A protein surface that is oily in one place and charged in the next poses two chemical problems at once. Nonpolar side chains need a partner of complementary shape, while charges and exposed backbone groups need something to replace the water they lose on binding. Such a surface occurs on our target, the two-component response regulator ARR11-like isoform X1 from Dendrobium catenatum. All structures and binding changes here come from a computational model, not from measurement.

Target sequence: MTESEAILPDGFPTGLRVFVVDEDSVALRVLEKMLLQCGYEVNISDCPLQALELLRANIGNYDIVLIDVNLTCIDGFQFVENVSREISLPVVVLSAYSDFQNVMKGITYGAIDYLVKPVRLEELKLIWKHVVNKYLNEMKSINESSSMDLNISRQTKKSSSMEACSKGS

Starting binder, 87 residues: DARKIARALIISRKIILREYGNEEEAIKEYAELLKKELGVEEITFEELKKDYKQSTALALAPYFKREDGPNPPKTLEELEELVDEIL

Computed backbone of the complex, before any changes:
């Protein structure tokens, strides 16, 4: 339970830390208002390059990123890939395009979800599930490691050695 | 990658359901998507109508091969769990 000792913060999903990137300032303000209505903490950026720098400099300050991939200053799908794989944050693509090819492209670049504009409040109310699912999958991995360590411990004895000892701390 | 295709199909189903105000029209459009992207001809309109989750799982069954397991999911419930894990 370092930063995540409690499974979820009190009142979750209230206080979910959402970062939104969209070069369209009007769309940003609409999204901000809707996300605030969900009870989330919202940061917005209309500058994708600055947003990427902020995300890199502030690891652990945000829970999820929403981005419109229709960007002019950089490749929006490259942004998705950098955040999902380099920074390891859940990324939701926002897009005016609803065709399967665009959805598949977003997923291929590492997005966890894809929402078609105009985005609905009920869709935004559900994005916290991606953060919970990531946490639960991490907990499953920890439990499976513990079960594997137990199997090693069952073999008992000296042959299971230093790795088991370091894992036990 | 079958997991990515599954996620994209599940997301596309949600988009189709949102865009079509009629459940029957949405089911038809989703069936066309499955045929186009997976080549699935054997899932009938009636099967799709009953349960989108089951129909999606059945269409994706050939793609869900567990690399560390000896066999693919053996029951519909196991297959549906794999689809749920992607969500």
């Amino acid at each position: 339970m370092t930063e995540s000792e409690a499974i979820l913060p009190d009142g979750f999903p209230t206080g979910l830390r959402v970062f939104v990137v969209d070069e369209d300032s009007v769309a940003l303000r609409v999204l901000e208002k809707m996300l605030l209505q969900c009870g989330y903490e919202v940061n917005i950026s209309d500058c994708p390059l600055q947003a990427l720098e902020l995300l890199r400099a502030n690891i652990g300050n945000y829970d999820i990123v929403l981005i419109d991939v229709n960007l002019t200053c950089i490749d929006g799908f490259q942004f998705v890939e950098n955040v999902s794989r380099e920074i390891s944050l859940p990324v939701v693509v926002l897009s005016a395009y609803s065709d399967f090819q665009n959805v598949m492209k977003g997923i291929t670049y590492g997005a966890i979800d894809y929402l078609v504009k105009p985005v609905r409040l009920e869709e935004l109310k559900l994005i916290w599930k991606h953060v919970v699912n990531k946490y639960l999958n991490e907990m499953k991995s920890i439990n499976e490691s513990s079960s594997m360590d137990l199997n090693i411990s069952r073999q008992t004895k000296k042959s299971s050695s230093m790795e088991a000892c370091s894992k036990g701390s | 990658d079958a997991r990515k295709i599954a996620r994209a199909l599940i997301i596309s189903r949600k988009i189709i359901l949102r865009e079509y105000g009629n459940e029957e029209e949405a089911i038809k459009e989703y069936a066309e998507l499955l045929k186009k992207e997976l080549g699935v001809e054997e899932i009938t309109f009636e099967e799709l109508k009953k349960d989108y989750k089951q129909s999606t799982a059945l269409a994706l069954a050939p793609y869900f091969k567990r690399e560390d397991g000896p066999n693919p999911p053996k029951t519909l419930e196991e297959l549906e769990e794999l689809v749920d894990e992607i969500l």

The binder leads with its first helix. Its Ile5, Ala8, Leu9 and Ile11 cover a nonpolar patch formed by the target's Phe100, Val103, Met104 and Ile107, and its Arg7 and Arg18 hydrogen-bond to target backbone. From the second helix, Leu33 and Glu37 also reach the target's Phe100. Each step makes replacements in the reference, meaning the best design so far, which is initially this one.

Step 1 introduces S12W and E19T, and predicted recognition of the target is poorer than in the reference. The binder's Ser12 only grazes the target's Phe100 and Val103, whereas tryptophan rests against Phe100. Meanwhile, the shorter Thr19 gives up the hydrogen bond from Glu19 to the target's Ser98. Either that loss or the bulky indole could be responsible, and the pair is dropped.

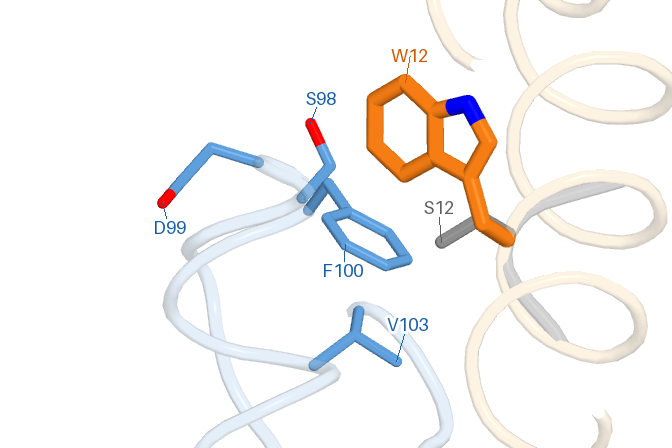
S12W, with the old side chain in gray, the new one in orange and the target's Ser98, Asp99, Phe100 and Val103 in blue. In every panel, a dashed line is a polar contact in that particular model; the description keeps to bonds found in a majority of the models.

For step 2, A8Y with E37F, the affinity forecast is a steep decline from the reference. Originally the binder's Ala8 nestles against the target's Phe100 and Met104, and its Glu37 lies on Phe100. The variant cannot be placed with confidence, so its contacts are unknown. Plausibly, two added rings overcrowd this area, especially where only a methyl group sat before.

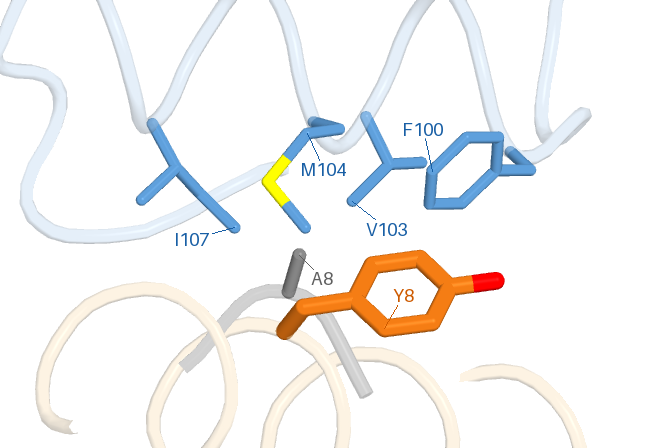
A8Y beside the target's Phe100, Val103, Met104 and Ile107.

In step 3 the binder is altered by I5V and L9Y, and its modelled grip is greatly loosened. Its Ile5 normally meets the target's Met104, and its Leu9 meets Phe100. Shortening one and enlarging the other leaves no reliable binding geometry. Both may disturb the fit over the nonpolar patch, so the reference stands.

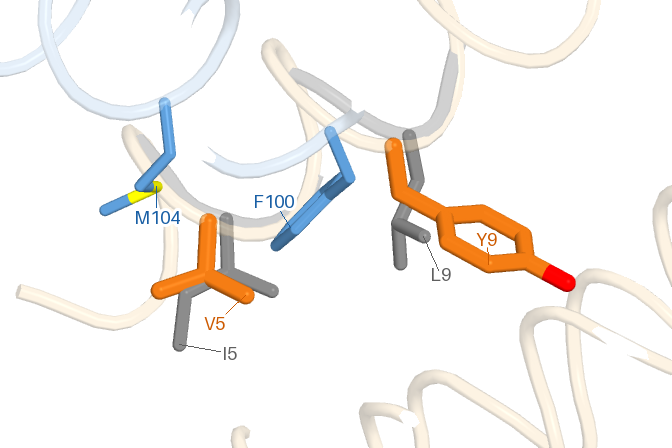
I5V and L9Y with the target's Phe100 and Met104.

Step 4 puts I5V and S12P on the binder, and predicted binding goes down against the reference. Val5 no longer reaches the target's Met104. Pro12 packs against the target's Phe100 and Val103, but the binder's Ala8 and Leu9 lose Phe100, and its Arg7 loses a backbone hydrogen bond to the target's Ile112. New contacts elsewhere, including binder Arg3 with target Asn137, do not compensate. Proline lacks an amide hydrogen and may distort the helix.

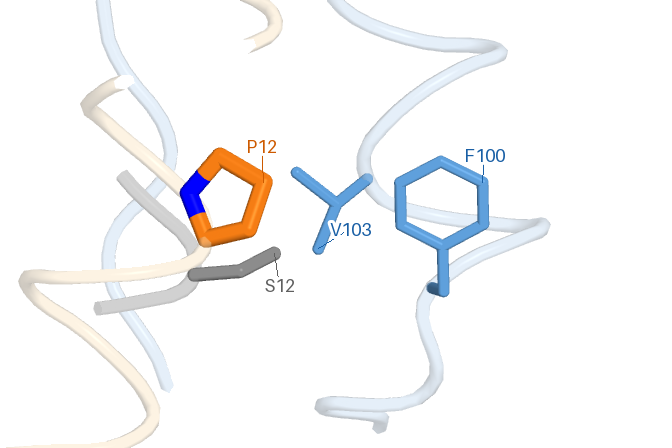
S12P next to the target's Phe100 and Val103.

With S12M and L87Q in step 5, binding is expected to stay about level with the reference. The flexible Met12 spreads over the target's Asp99, Phe100 and Val103, while the binder's terminal residue trades a glancing contact with the target's His130 for one with Lys129. Touching more of the target need not bring a gain, and neither replacement is kept.

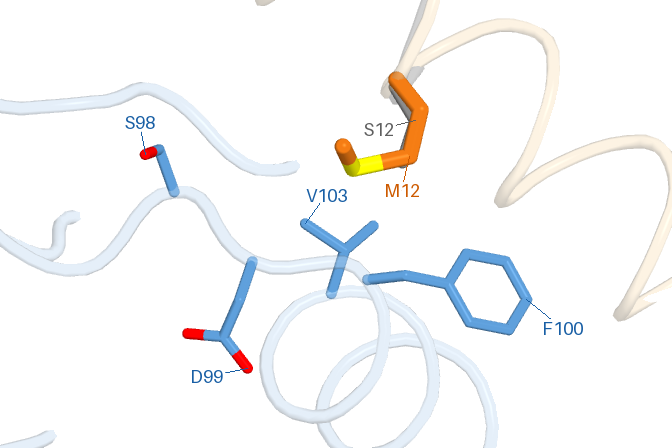
S12M among the target's Ser98, Asp99, Phe100 and Val103.

In the R7K and L9W variant of step 6, computed recognition is poorer than in the reference. Lys7 keeps the hydrogen bond to the backbone of the target's Ile112 and the packing on Ile107, but loses arginine's packing on Ile112. Trp9, despite its size, only brushes the target's Phe100, which leucine meets properly. Both positions seem to fit less closely, although the binder's Arg18 adds packing on the target's Glu123.

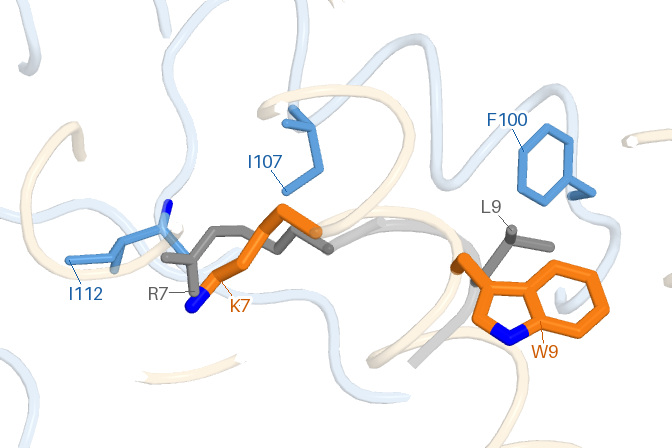
R7K and L9W near the target's Phe100, Ile107 and Ile112, with the old binder laid onto the new pose.

Step 7, K4Y with E37V, shows no real departure from the reference in predicted affinity. The binder's Lys4 sits near the target's Arg85, a pairing of like charges. Tyrosine hydrogen-bonds to that arginine instead, and packs on the target's Thr108 as well as Ile107. Val37 preserves the contact with the target's Phe100. The chemistry looks more agreeable, but these contacts do not explain the flat result. The reference is retained.

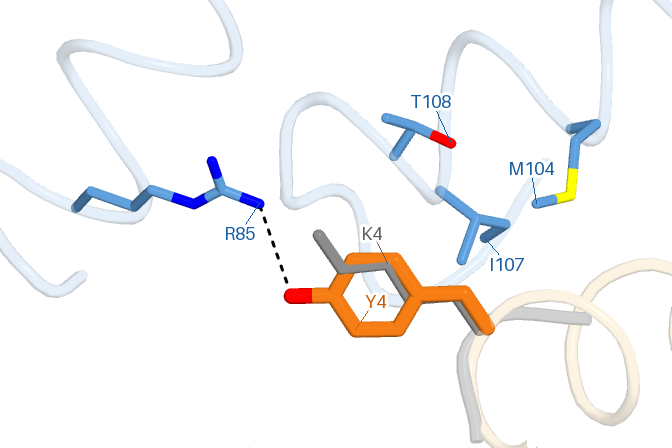
K4Y with the target's Arg85, Met104, Ile107 and Thr108.

Step 8 alters the binder by R7M and E85Y, leaving its predicted grip much as it was. Met7 packs on the target's Ile107 and Ile112 as arginine does, but forms no backbone hydrogen bond. The binder's position 85 exchanges one faint contact, with the target's Lys140, for others with Asn133 and Asn137. This suggests that the nonpolar stem of Arg7 matters more than its hydrogen bond. Neither replacement carries forward.

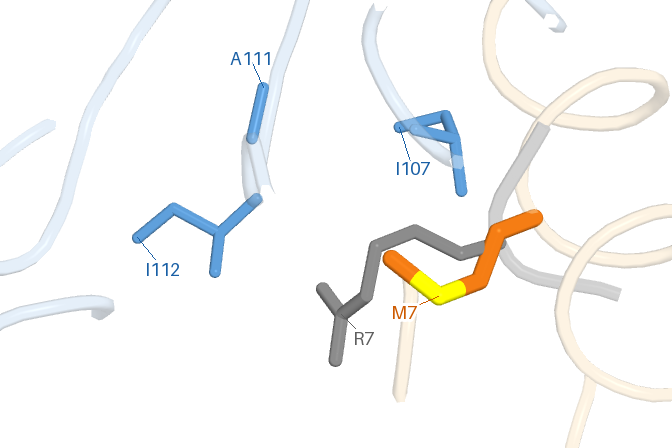
R7M beside the target's Ile107, Ala111 and Ile112.

Step 9 places K14R and K74L on the binder, and predicted binding rises far above the reference. Lys14 has no lasting contact, but Arg14 forms a salt bridge with the target's Asp113 and a hydrogen bond to the backbone of Tyr114. Arginine's broad guanidinium group can serve several acceptors at once, which suits this strand. Elsewhere, the backbone of the binder's Asp84 gains a hydrogen bond to the target's Lys129, while its Ile11 loses Tyr114.

Position 74 lies in a loop and engages the target in neither form, so Arg14 is the likelier cause, though it is not tested alone. Both replacements enter the reference.

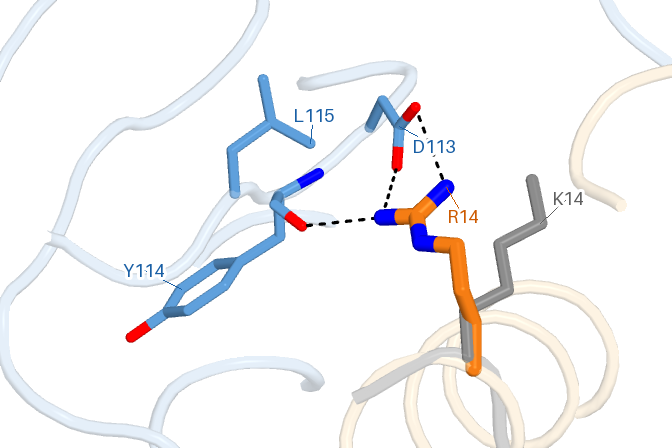
K14R against the target's Asp113, Tyr114 and Leu115.

Once R3Y and D84Y are made in step 10, binding is expected to decrease relative to this new reference. The binder's position 3 has no steady partner before or after. Tyr84, in the fifth helix, loses the backbone hydrogen bond to the target's Lys129, and the binder shifts on the target. A side chain can perhaps influence a backbone contact by changing how its helix sits.

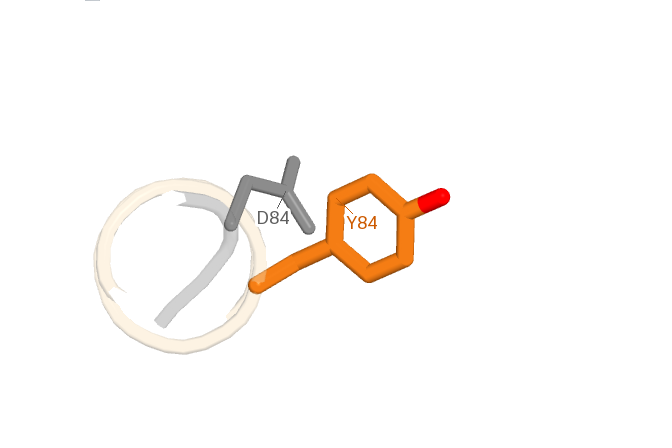
D84Y, with no target residue close enough to be drawn.

In the D1N and N71K variant of step 11, modelled recognition falls below that of the reference. Both are binder loop positions without a stable target contact in either form. The replacements make the binder more positive, but the contacts offer no explanation for the decline.

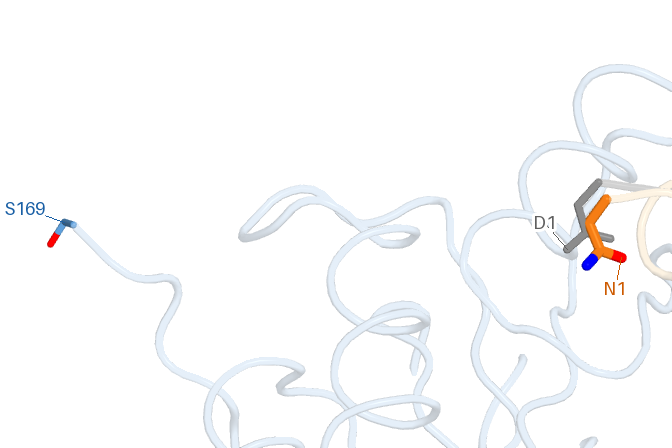
D1N near the target's Ser169.

For step 12, S12A with E23R, the affinity forecast is an improvement over the reference. Ala12 packs on the target's Phe100, which serine merely skims. Alanine favors a helix and brings no hydroxyl to a nonpolar surface, and its small size may avoid disturbing its neighbors. The binder's Ile11 regains the target's Tyr114, and its Glu85 gains a hydrogen bond to Asn133. Loop position 23 has no steady target contact as either residue, yet cannot be excluded as a contributor. Both replacements join the reference.

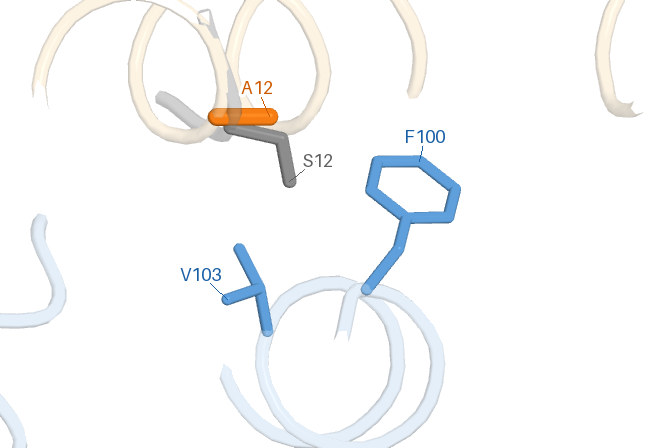
S12A facing the target's Phe100 and Val103.

In step 13 the binder is altered by R18H and E85I, and its computed grip loosens. Arg18 hydrogen-bonds to the backbone of the target's Val116 and Pro118, forms a salt bridge with Glu123, and lies along Arg120 despite their like charges. The shorter, mostly neutral histidine just skims Arg120 and Glu123. Ile85 keeps the packing on the target's His130 and Asn133 but cannot make glutamate's hydrogen bonds to them. Polar losses at either position could account for the decline.

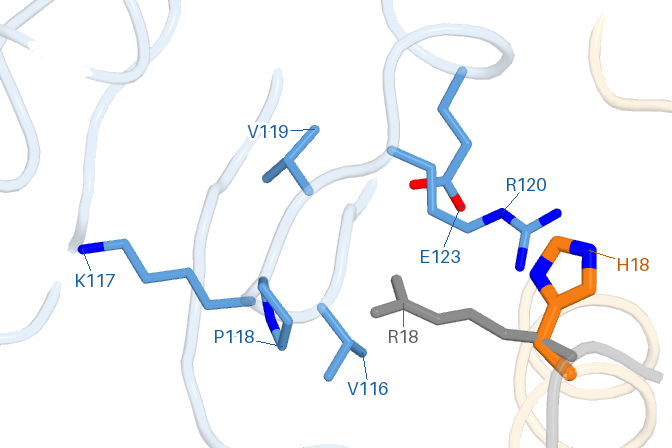
R18H by the target's Val116, Pro118, Arg120 and Glu123.

Step 14 puts L38F and E42G on the binder, and predicted binding is down against the reference. In the second helix, Phe38 reaches the target's Phe100, which Leu38 does not steadily touch. Loop position 42 stays clear of the target. However, the binder's Ile11 loses the target's Tyr114, and its Glu85 loses the hydrogen bond to Asn133. The new ring contact may come at the expense of the fit elsewhere.

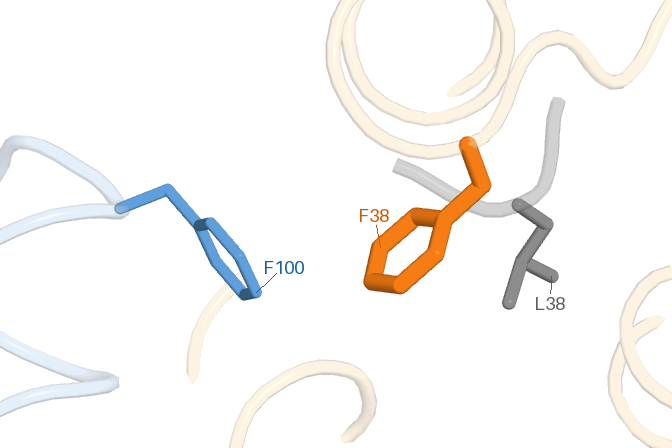
L38F with the target's Phe100.

Given Y30F and L38F in step 15, binding is expected to decrease from the reference. Removing the hydroxyl at the binder's position 30 creates no target contact. Phe38 only grazes the target's Phe100 here, and the binder's Ile11 again parts from Tyr114.

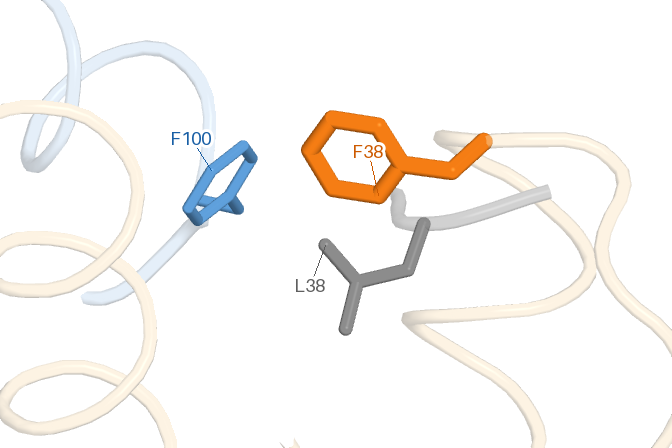
L38F and the target's Phe100 in the variant that also carries Y30F.

In the D1S and L38F variant of step 16, predicted recognition is poorer than in the reference. Ser1, like aspartate, has no steady partner. Phe38 lies against the target's Phe100, but the same two contacts disappear as in step 14: binder Ile11 with target Tyr114, and the hydrogen bond from binder Glu85 to target Asn133.

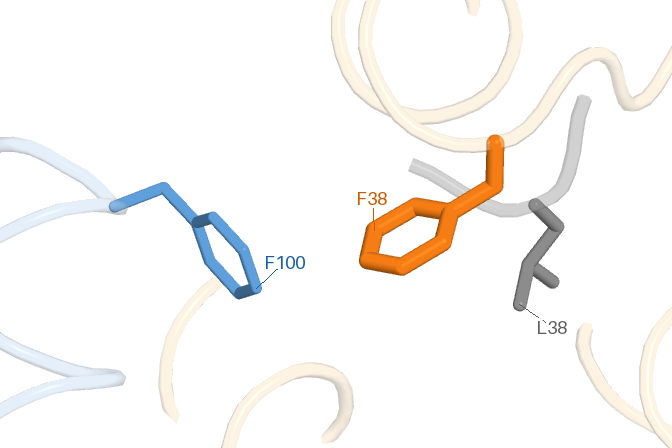
L38F and the target's Phe100 in the variant that also carries D1S.

Step 17, L38F with T44S, registers a decline from the reference in computed affinity. Neither binder position holds a target contact before or after, and those same two contacts are lost. L38F thus accompanies a decline with four different partners, whether or not its ring reaches the target. It is the likely liability, perhaps because it changes the packing between the binder's helices.

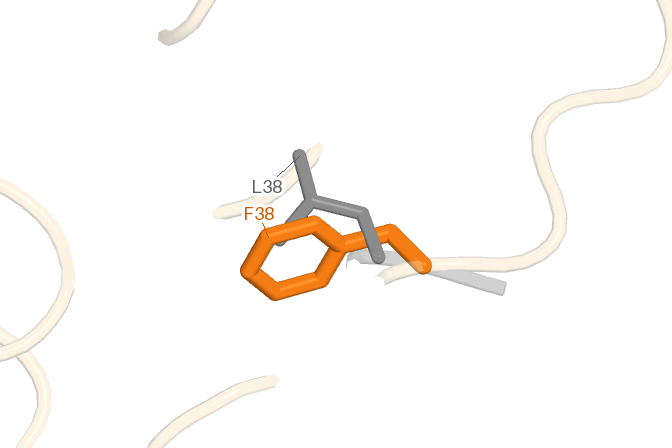
L38F in the variant that also carries T44S, with no target residue near enough to be drawn.

Step 18 alters the binder by E42G and D68Y, and its predicted grip is loosened. Neither loop position engages the target in either form. The binder's Ala8 gains the target's Ile107, while its Ile5 loses Met104. An indirect effect on the first helix is possible, but the contacts do not establish a cause. The pair is dropped.

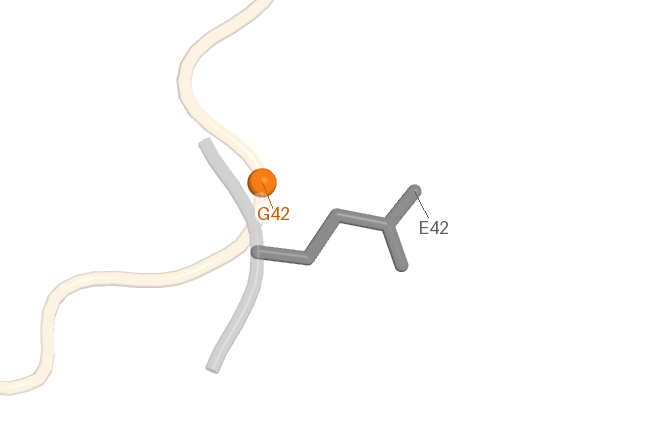
E42G, with the old binder laid onto the new pose and no target residue close enough to be drawn.

The best design overall is the reference from step 12, carrying S12A, K14R, E23R and K74L. It is predicted to bind far better than the starting design, and its interface is modelled with confidence.

Final binder: DARKIARALIIARRIILREYGNREEAIKEYAELLKKELGVEEITFEELKKDYKQSTALALAPYFKREDGPNPPLTLEELEELVDEIL

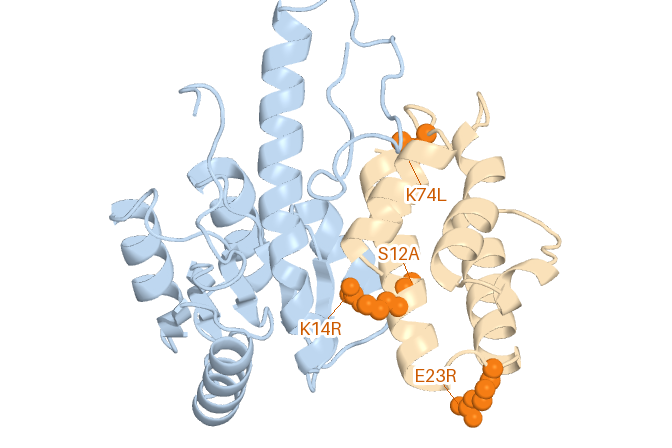
The whole final complex, with the target in pale blue, the binder in pale orange and the side chains that differ from the start as orange spheres.

For this target, the predictions favor a helix that fits the nonpolar patch closely. On the binder, that means small alanines at 8 and 12 and aliphatic side chains at 5, 9, 11 and 15, which together cover the target's Phe100, Val103, Met104, Ile107 and Val116. Position 7 suits a long side chain lying across the target's Ile107 and Ile112, with methionine apparently tolerated.

Beside the patch, the predictions favor arginines at binder positions 14 and 18, each pairing with a target carboxylate, Asp113 or Glu123, while also hydrogen-bonding to target backbone. The binder's Leu33 and Glu37 add cover on the target's Phe100, and its Asp84 and Glu85 make a second, polar attachment at the target's Lys129, His130 and Asn133.

They disfavor large aromatic rings at binder positions 8, 9, 12 and 38, proline in the first helix, and shortening positions 5 or 18. Because every replacement is tested in a pair, these preferences remain inferences, but they point consistently toward a close fit around the target's Phe100 and long polar side chains beside it.